A binder for this site must cover exposed hydrophobic side chains while accommodating the charged and polar groups between them. Burying a nonpolar surface is usually favorable, but burying a carboxylate without a partner is costly. The target is a DUF4440 domain-containing protein from Alphaproteobacteria, and the binder is a nanobody. All structures and effects here are computed, not measured, with each outcome resting on how a structure prediction model scores the interface.

Target sequence: MKRAFRSASLAALFTLCAASLPALASEQDWSADQQAIADLLSNGPMGIETDFEAWASEYHDDWTVWFAGQAEPRAKIPHMQLVRDYIDGGARVVSYEAEFADIAVLGDTALARFNATEALMEADGTPRTVRYAGTDYLVRVDGAWKVRATTVAFLPEDAEE

Starting nanobody: QVKLEESGGGLVQAGGSLRLSCAASGRTSSVYAMGWFRQTPGKERELVAAIYLKTGYTHYADSVKGRFTISRDNAKSTVYLQMNSLKPEDTAVYYCAAYTYGPYIIYWGPGTQVTVSS

Modelled complex:
């Protein structure tokens, strides 16, 4: 199981010494809003087996997701039902890592672009890795960021470079 | 792309049986599981049964356990749903589904109507 600590391995490392900036990541000059968005998105689907509703609440009621190549986006409720069915069928999310390419904030809206890797265990015991580029459009609702729309482009399974 | 074609739907009396078939064509090498969903007007599609093509592992909705059986013929890229002891509540459009990226990319057939009369 992993959290922002997996992705960020080392925020403390970034603040400890200017002369020792880690090779893994440079200290980002993220604003408070950029950091809040990065924290929101860093866990992805981790924990959906135990608290599905907490995960789903990160998404705006009118959220849609478009998987590149599909004819149209999928609405929140039908998508969440498909995810629920998948997990209830016995599949598990083993790990999630996101690497942000950028997070652009404009007032109460934002755009986050990232590469993600999901490690899954299928209900039949087969391990599977899903790799994709994701773009999230976010809005601030009552002081909290919510994902309003998502676009996903799956990467080839052999695109590990 | 994966193309799915269902057959075998129709009208049947309660207590009767139907057998649905779904043939997959196109880029089927990425399909690791197939299944059946059903939908009634005004409701979201719901999972009925799924089968993992390599291992044969199956999953059923509680409402159909013991009455429906999903099976596969990998040589024909085809899955079947044997529906026994049908009830009026089983009336729906049944959609074949093919899974290529977990719950994220699912290819759908055009659907076949199943109507169970009392």
């Amino acid at each position: 199981m992993k959290r922002a600590f997996r992705s960020a391995s080392l925020a403390a490392l970034f603040t400890l010494c200017a002369a020792s900036l880690p090779a893994l990541a440079s200290e980002q000059d993220w604003s408070a809003d950029q950091q809040a968005i990065a924290d929101l998105l860093s866990n992805g689907p981790m924990g959906i087996e135990t608290d599905f509703e907490a995960w789903a609440s990160e998404y705006h009621d009118d959220w849609t997701v478009w998987f590149a190549g599909q004819a149209e986006p999928r609405a929140k409720i039908p998508h969440m039902q498909l995810v629920r069915d998948y997990i209830d069928g016995g599949a598990r999310v083993v790990s999630y890592e996101a690497e942000f390419a950028d997070i652009a904030v404009l007032g109460d809206t934002a755009l986050a672009r990232f590469n993600a890797t999901e490690a899954l265990m299928e209900a039949d015991g087969t391990p599977r890795t899903v790799r994709y580029a994701g773009t999230d459009y976010l809005v601030r609702v009552d002081g909290a960021w919510k994902v309003r729309a998502t676009t996903v482009a799956f990467l080839p399974e052999d695109a590990e470079e | 792309q994966v193309k799915l074609e269902e057959s075998g739907g129709g009208l049947v009396q309660a207590g009767g049986s139907l057998r649905l078939s779904c043939a997959a064509s196109g880029r089927t090498s990425s399909v690791y599981a197939m299944g059946w969903f059903r939908q009634t007007p005004g409701k979201e599609r719901e999972l009925v049964a799924a089968i993992y093509l390599k291992t044969g592992y199956t999953h059923y909705a509680d409402s159909v356990k013991g009455r429906f059986t999903i099976s596969r013929d990998n040589a024909k890229s085809t899955v079947y749903l044997q529906m026994n002891s049908l009830k009026p509540e089983d009336t729906a459009v049944y959609y074949c589904a093919a899974y290529t990226y977990g719950p994220y990319i699912i290819y759908w057939g055009p659907g076949t109507q199943v109507t169970v009369s009392s």

Numbering runs sequentially along each chain, not by an antibody scheme. Each mutant is built from and compared with the parent, the best design so far. Substitutions always belong to the nanobody, and target residues are identified as such.

The first mutant combines Y52H in CDR2 with Y104S in CDR3, and it scores far below the parent. Y52 normally hydrogen bonds to target E122, while Y104 lies against target F67, H79 and F154 and hydrogen bonds to target E118. The mutant cannot be placed reliably, plausibly because shorter side chains leave these acids without partners.

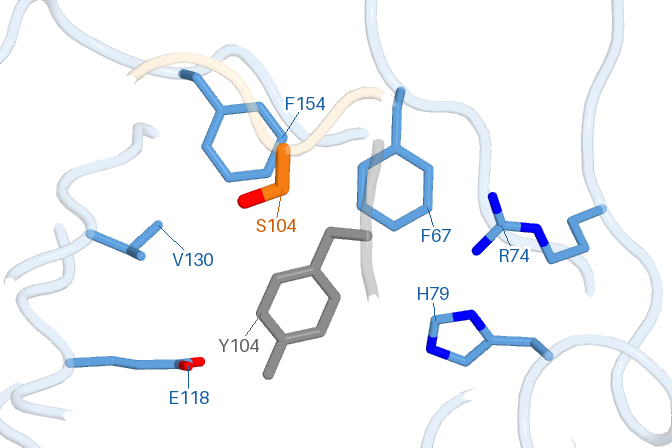
Y104S, laid onto the parent's pose near target F67, E118 and F154, with the old side chain gray, the new one orange and target residues blue. Here and below, any dashes link polar atoms that lie close in one sampled model; some don't hold up in repeat predictions, and the text doesn't count them.

Y52R, with I105W and Y107T in CDR3, is predicted to be strongly deleterious. No dependable pose emerges. Arginine might seem suited to target E122, but it gives up the ring that rests on target E122, A123 and D124. Tryptophan may also be a poor fit where I105 meets target F67, Q70 and F154. Y107 only grazes target Q70.

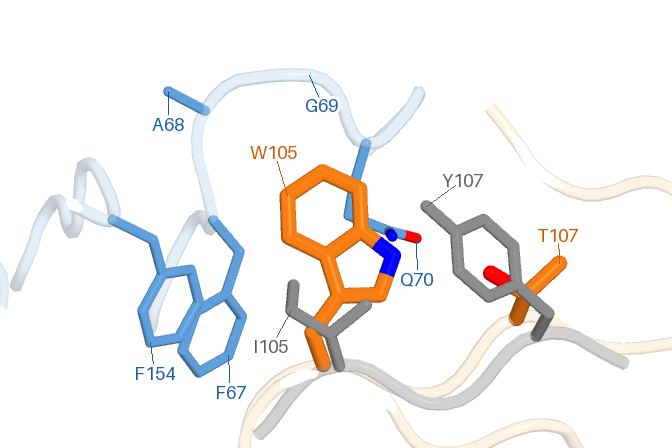
I105W and Y107T beside target F67, Q70 and F154.

With Y32H in CDR1, H59L in CDR2 and I106V in CDR3, computed binding goes up. H32 stays against target R128 but loses the tyrosine's hydrogen bond to target E122. L59 and V106 keep their predecessors' contacts with target G89 and L82, respectively, while P103 loses contacts with target R74, L82 and V83. These changes do not explain the gain. All three substitutions pass into the new parent.

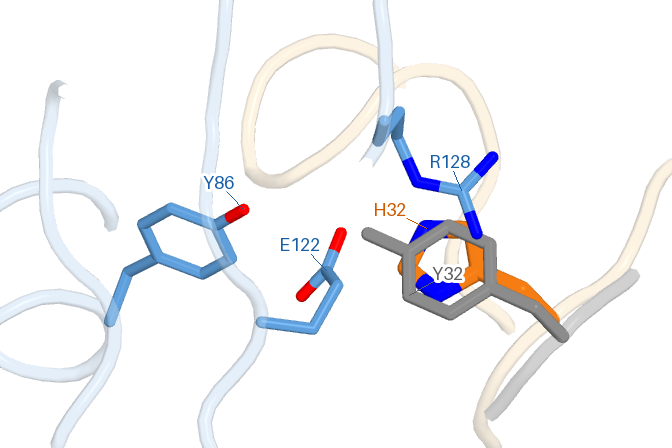
Y32H with target Y86, E122 and R128.

The next mutant carries S29F and H32Y in CDR1 along with I105E, and it is far inferior by the score. Its placement is uncertain. S29 has no stable target contact, and tyrosine at 32 works in the starting design. Suspicion therefore falls on I105E, which would press a charge against target F67 and F154.

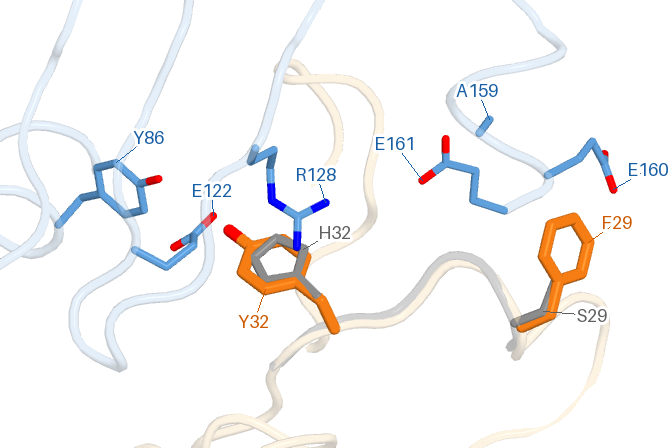
H32Y and S29F, overlaid on the parent's pose with target E122, R128 and E160.

Y57M in CDR2, together with Y99F and Y107W in CDR3, scores above the parent. M57 covers target A123 and D124 as tyrosine did, so this spot seems not to need a ring. F99 now brushes target L82, W107 lightly meets target G69 and Q70, and framework W108 leaves target L82. These modest shifts single out no cause, and the whole set is carried forward.

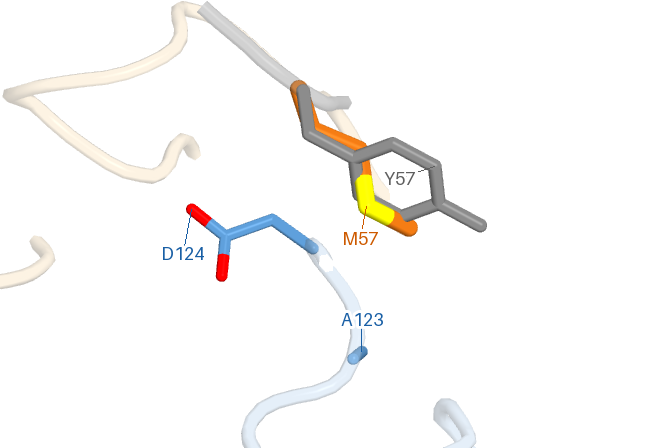
Y57M next to target A123 and D124.

Computed binding drops sharply with T55A in CDR2 plus Y101K and G102E in CDR3. The model finds no convincing arrangement. Alanine cannot make the hydrogen bond from T55 to target D124, and lysine replaces a ring lying on target V130 and F154. Glutamate adds bulk and charge where G102 sits close to target Y86, L120, E122 and R128. Any of these could contribute.

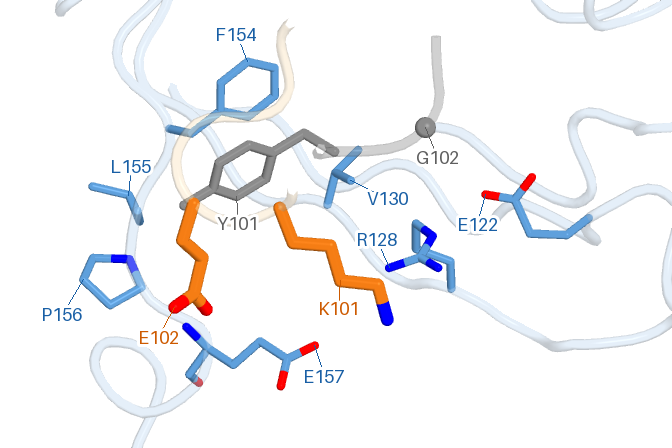
Y101K and G102E, placed on the parent's pose near target E122, R128, V130 and F154.

The CDR3 mutant Y101I, P103Q and Y104F is inferior by the score. I101 still touches target V130 and F154, and Q103 stays on target Y86 while adding a backbone hydrogen bond to target R74. F104 keeps much of the aromatic packing but loses target H79 and, lacking a hydroxyl, the hydrogen bond to target E118. That loss is a plausible cost, although the pose also shifts.

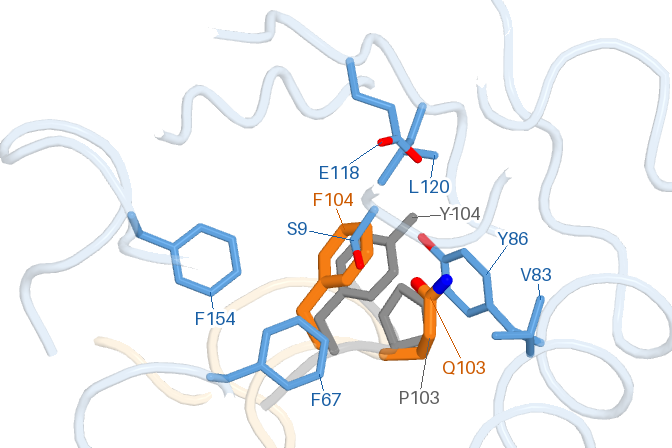
Y104F and P103Q among target F67, Y86, E118 and F154.

Y101W, G102S and I105F together are predicted to be deleterious. W101 keeps target F154 but loses V130. S102 reaches target Y86, F105 adds target G69 to the isoleucine's contacts, and the V106 backbone gains a hydrogen bond to target Q70. Larger side chains can make new contacts without fitting better overall.

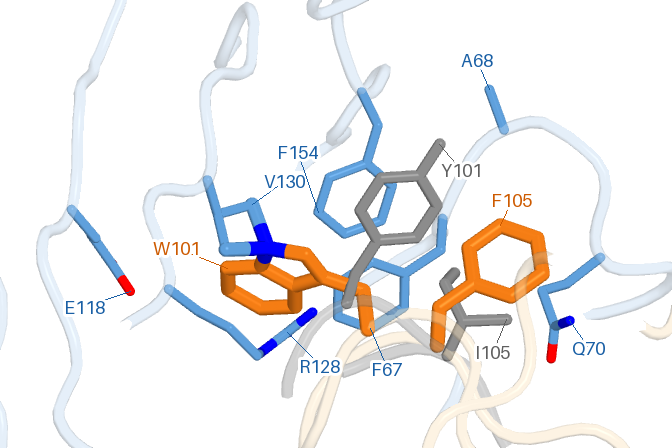
Y101W and I105F with target F67, Q70, V130 and F154.

A mutant bearing L59D, Y104F and I105Q scores far below the parent. It has no trustworthy pose. Aspartate puts a charge where leucine meets target G89, Y104F again removes the partner of target E118, and glutamine brings a polar amide to target F67 and F154. Each is a possible mismatch.

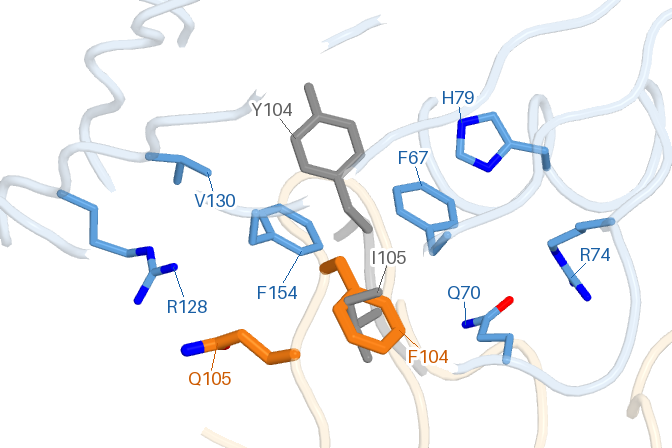
Y104F and I105Q near target F67, Q70, H79 and F154.

T100E and Y101R, neighbors in CDR3, are predicted to be beneficial. Neither threonine nor glutamate at 100 holds a stable target contact. R101 preserves the tyrosine's packing on target V130 and F154, then adds a salt bridge to target E157 and a hydrogen bond to the backbone of target L155. The V106 backbone also bonds to target Q70. Arginine is the likelier contributor, since its long chain can lie on a nonpolar patch while its charged tip reaches polar groups beyond. The pair joins the parent.

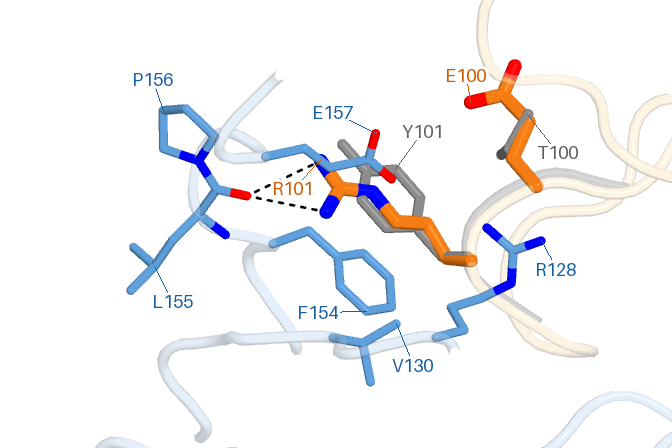
Y101R and T100E with target V130, F154, L155 and E157.

Y52F, Y104N and I105L send computed binding steeply down. No reliable complex is modelled. In this parent, Y52 hydrogen bonds to both target E122 and the backbone of target A123, which a phenyl ring cannot do. N104 abandons the aromatic packing, and L105 changes the branching against target F67 and F154. Substitutions that look conservative are not necessarily safe.

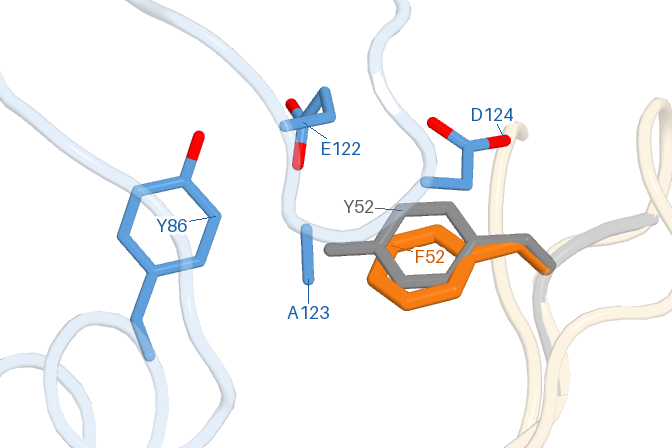
Y52F, superimposed on the parent's pose beside target E122, A123 and D124.

The pair H32K and I105Y is far inferior by the score. K32 scarcely reaches target R128, where histidine made firm contact, and the like charges may repel. Y105 retains the isoleucine's neighbors and hydrogen bonds to the backbone of target A68, while P103 regains target L82 and V83. However, Y52 loses its bond to target A123 and R101 leaves target V130, suggesting that local gains disturb the fit elsewhere.

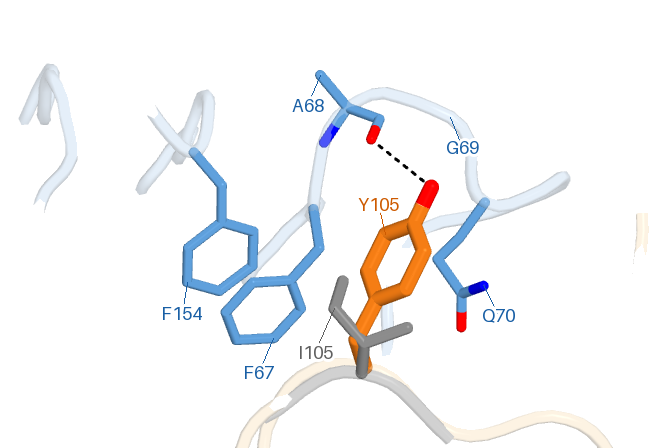
I105Y with target F67, A68, Q70 and F154.

Y52V with G102Y is predicted to be highly deleterious. V52 loses all of the tyrosine's contacts with target E122, A123 and D124. Y102 rests on target Y86 and makes a backbone hydrogen bond to target R128. P103 gains contacts too, but R101 loses its bond to target L155. The additions apparently cannot make up for the losses.

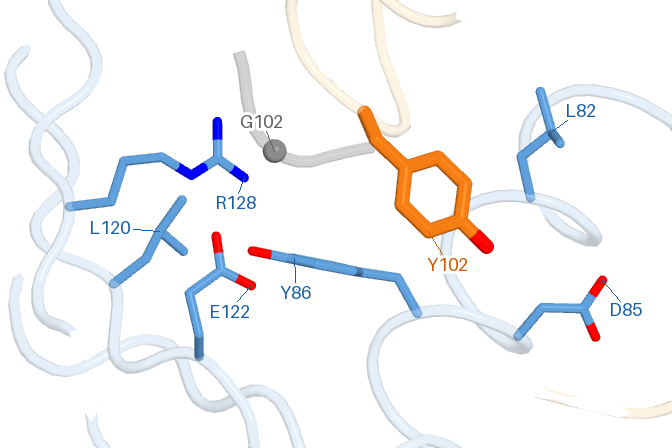
G102Y near target Y86, L120, E122 and R128.

R101K, Y104H and I105T together score far below the parent. The pose is unresolved. Lysine keeps the charge but offers fewer hydrogen bonding options toward target L155 and E157. H104 and T105 are smaller and more polar than the residues they replace, and probably cover target F67 and F154 less well.

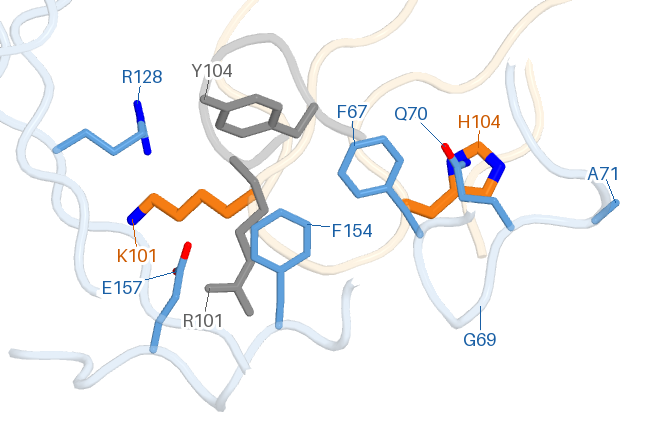
Y104H and R101K, laid onto the parent's pose with target F67, F154 and E157.

Computed binding goes down with L59I and V106M. I59 still meets target G89. M106 keeps the backbone hydrogen bond to target Q70 and touches target L82, which valine no longer does in this parent. Meanwhile F99 loses target L82 and framework E44 gains target P78. M106 may compete with F99, but the contacts give no clear explanation.

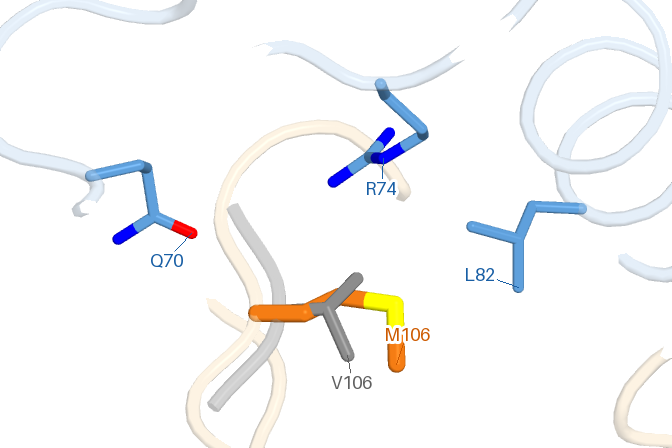
V106M beside target Q70, R74 and L82.

The combination of T55V, M57W and P103A is markedly inferior by the score. V55 still touches target D124 but cannot hydrogen bond to it, W57 keeps the methionine's contacts, and A103 adds target L82 and V83 to Y86. The unchanged Y52 loses its hydrogen bonds to target E122 and A123. Disruption of this polar network in CDR2 probably outweighs the added packing.

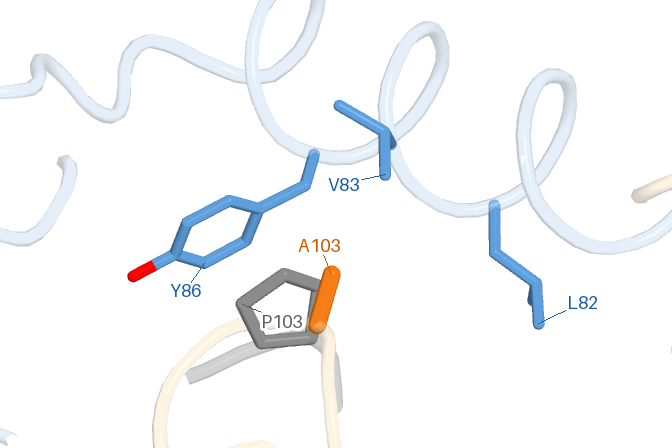
P103A with target L82, V83 and Y86.

R101H with P103V is predicted to be about neutral. H101 retains only target F154, giving up the salt bridge and the backbone hydrogen bond. V103 extends from target Y86 to L82 and V83, Y104 gains target V130, and F99 leaves target L82. New packing may offset the polar losses, so arginine at 101 is not indispensable. The parent stays.

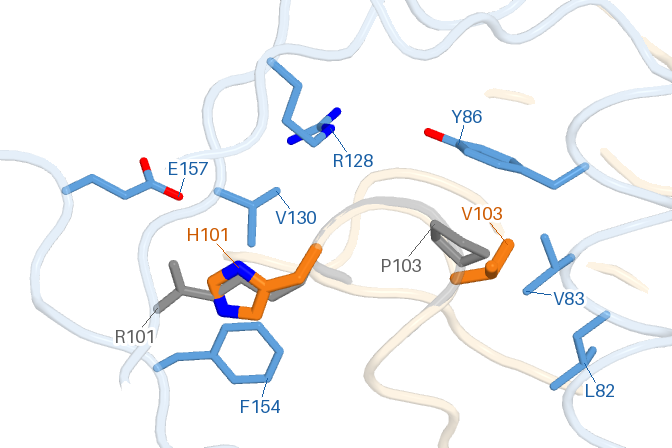
R101H and P103V with target L82, V83, Y86, F154 and E157.

The best design overall is thus the mutant that introduced T100E and Y101R, which also inherits Y32H, Y57M, H59L, Y99F, I106V and Y107W. It scores far above the starting nanobody, and its interface is modelled with confidence.

Final nanobody: QVKLEESGGGLVQAGGSLRLSCAASGRTSSVHAMGWFRQTPGKERELVAAIYLKTGMTLYADSVKGRFTISRDNAKSTVYLQMNSLKPEDTAVYYCAAFERGPYIVWWGPGTQVTVSS

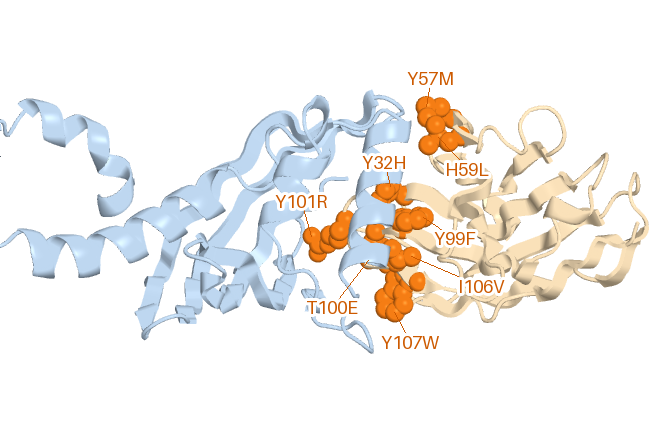
The final complex, with the target pale blue, the nanobody pale orange and side chains that differ from the start as orange spheres.

For this target, the predictions favor hydrogen bond donors at the acidic residues and well-fitted packing between them. In CDR2, that means Y52 against target E122 and A123, and the T55 hydroxyl at target D124. In CDR3, it means Y104 pairing with target E118 while it and I105 cover target F67 and F154. Every mutant that alters one of these four positions scores lower, though none tests a substitution alone.

At 101, the predictions favor arginine, which spans target V130 and F154 to reach L155 and E157, although histidine does about as well when paired with V103. Around this core, they support H32 at target R128, M57 at target A123 and D124, L59 at target G89, and F99 with framework F37 at target L82. They argue against stripping the hydroxyls at 52, 55 and 104, putting polar or bulky groups at 105, or enlarging G102, even when the change brings new contacts.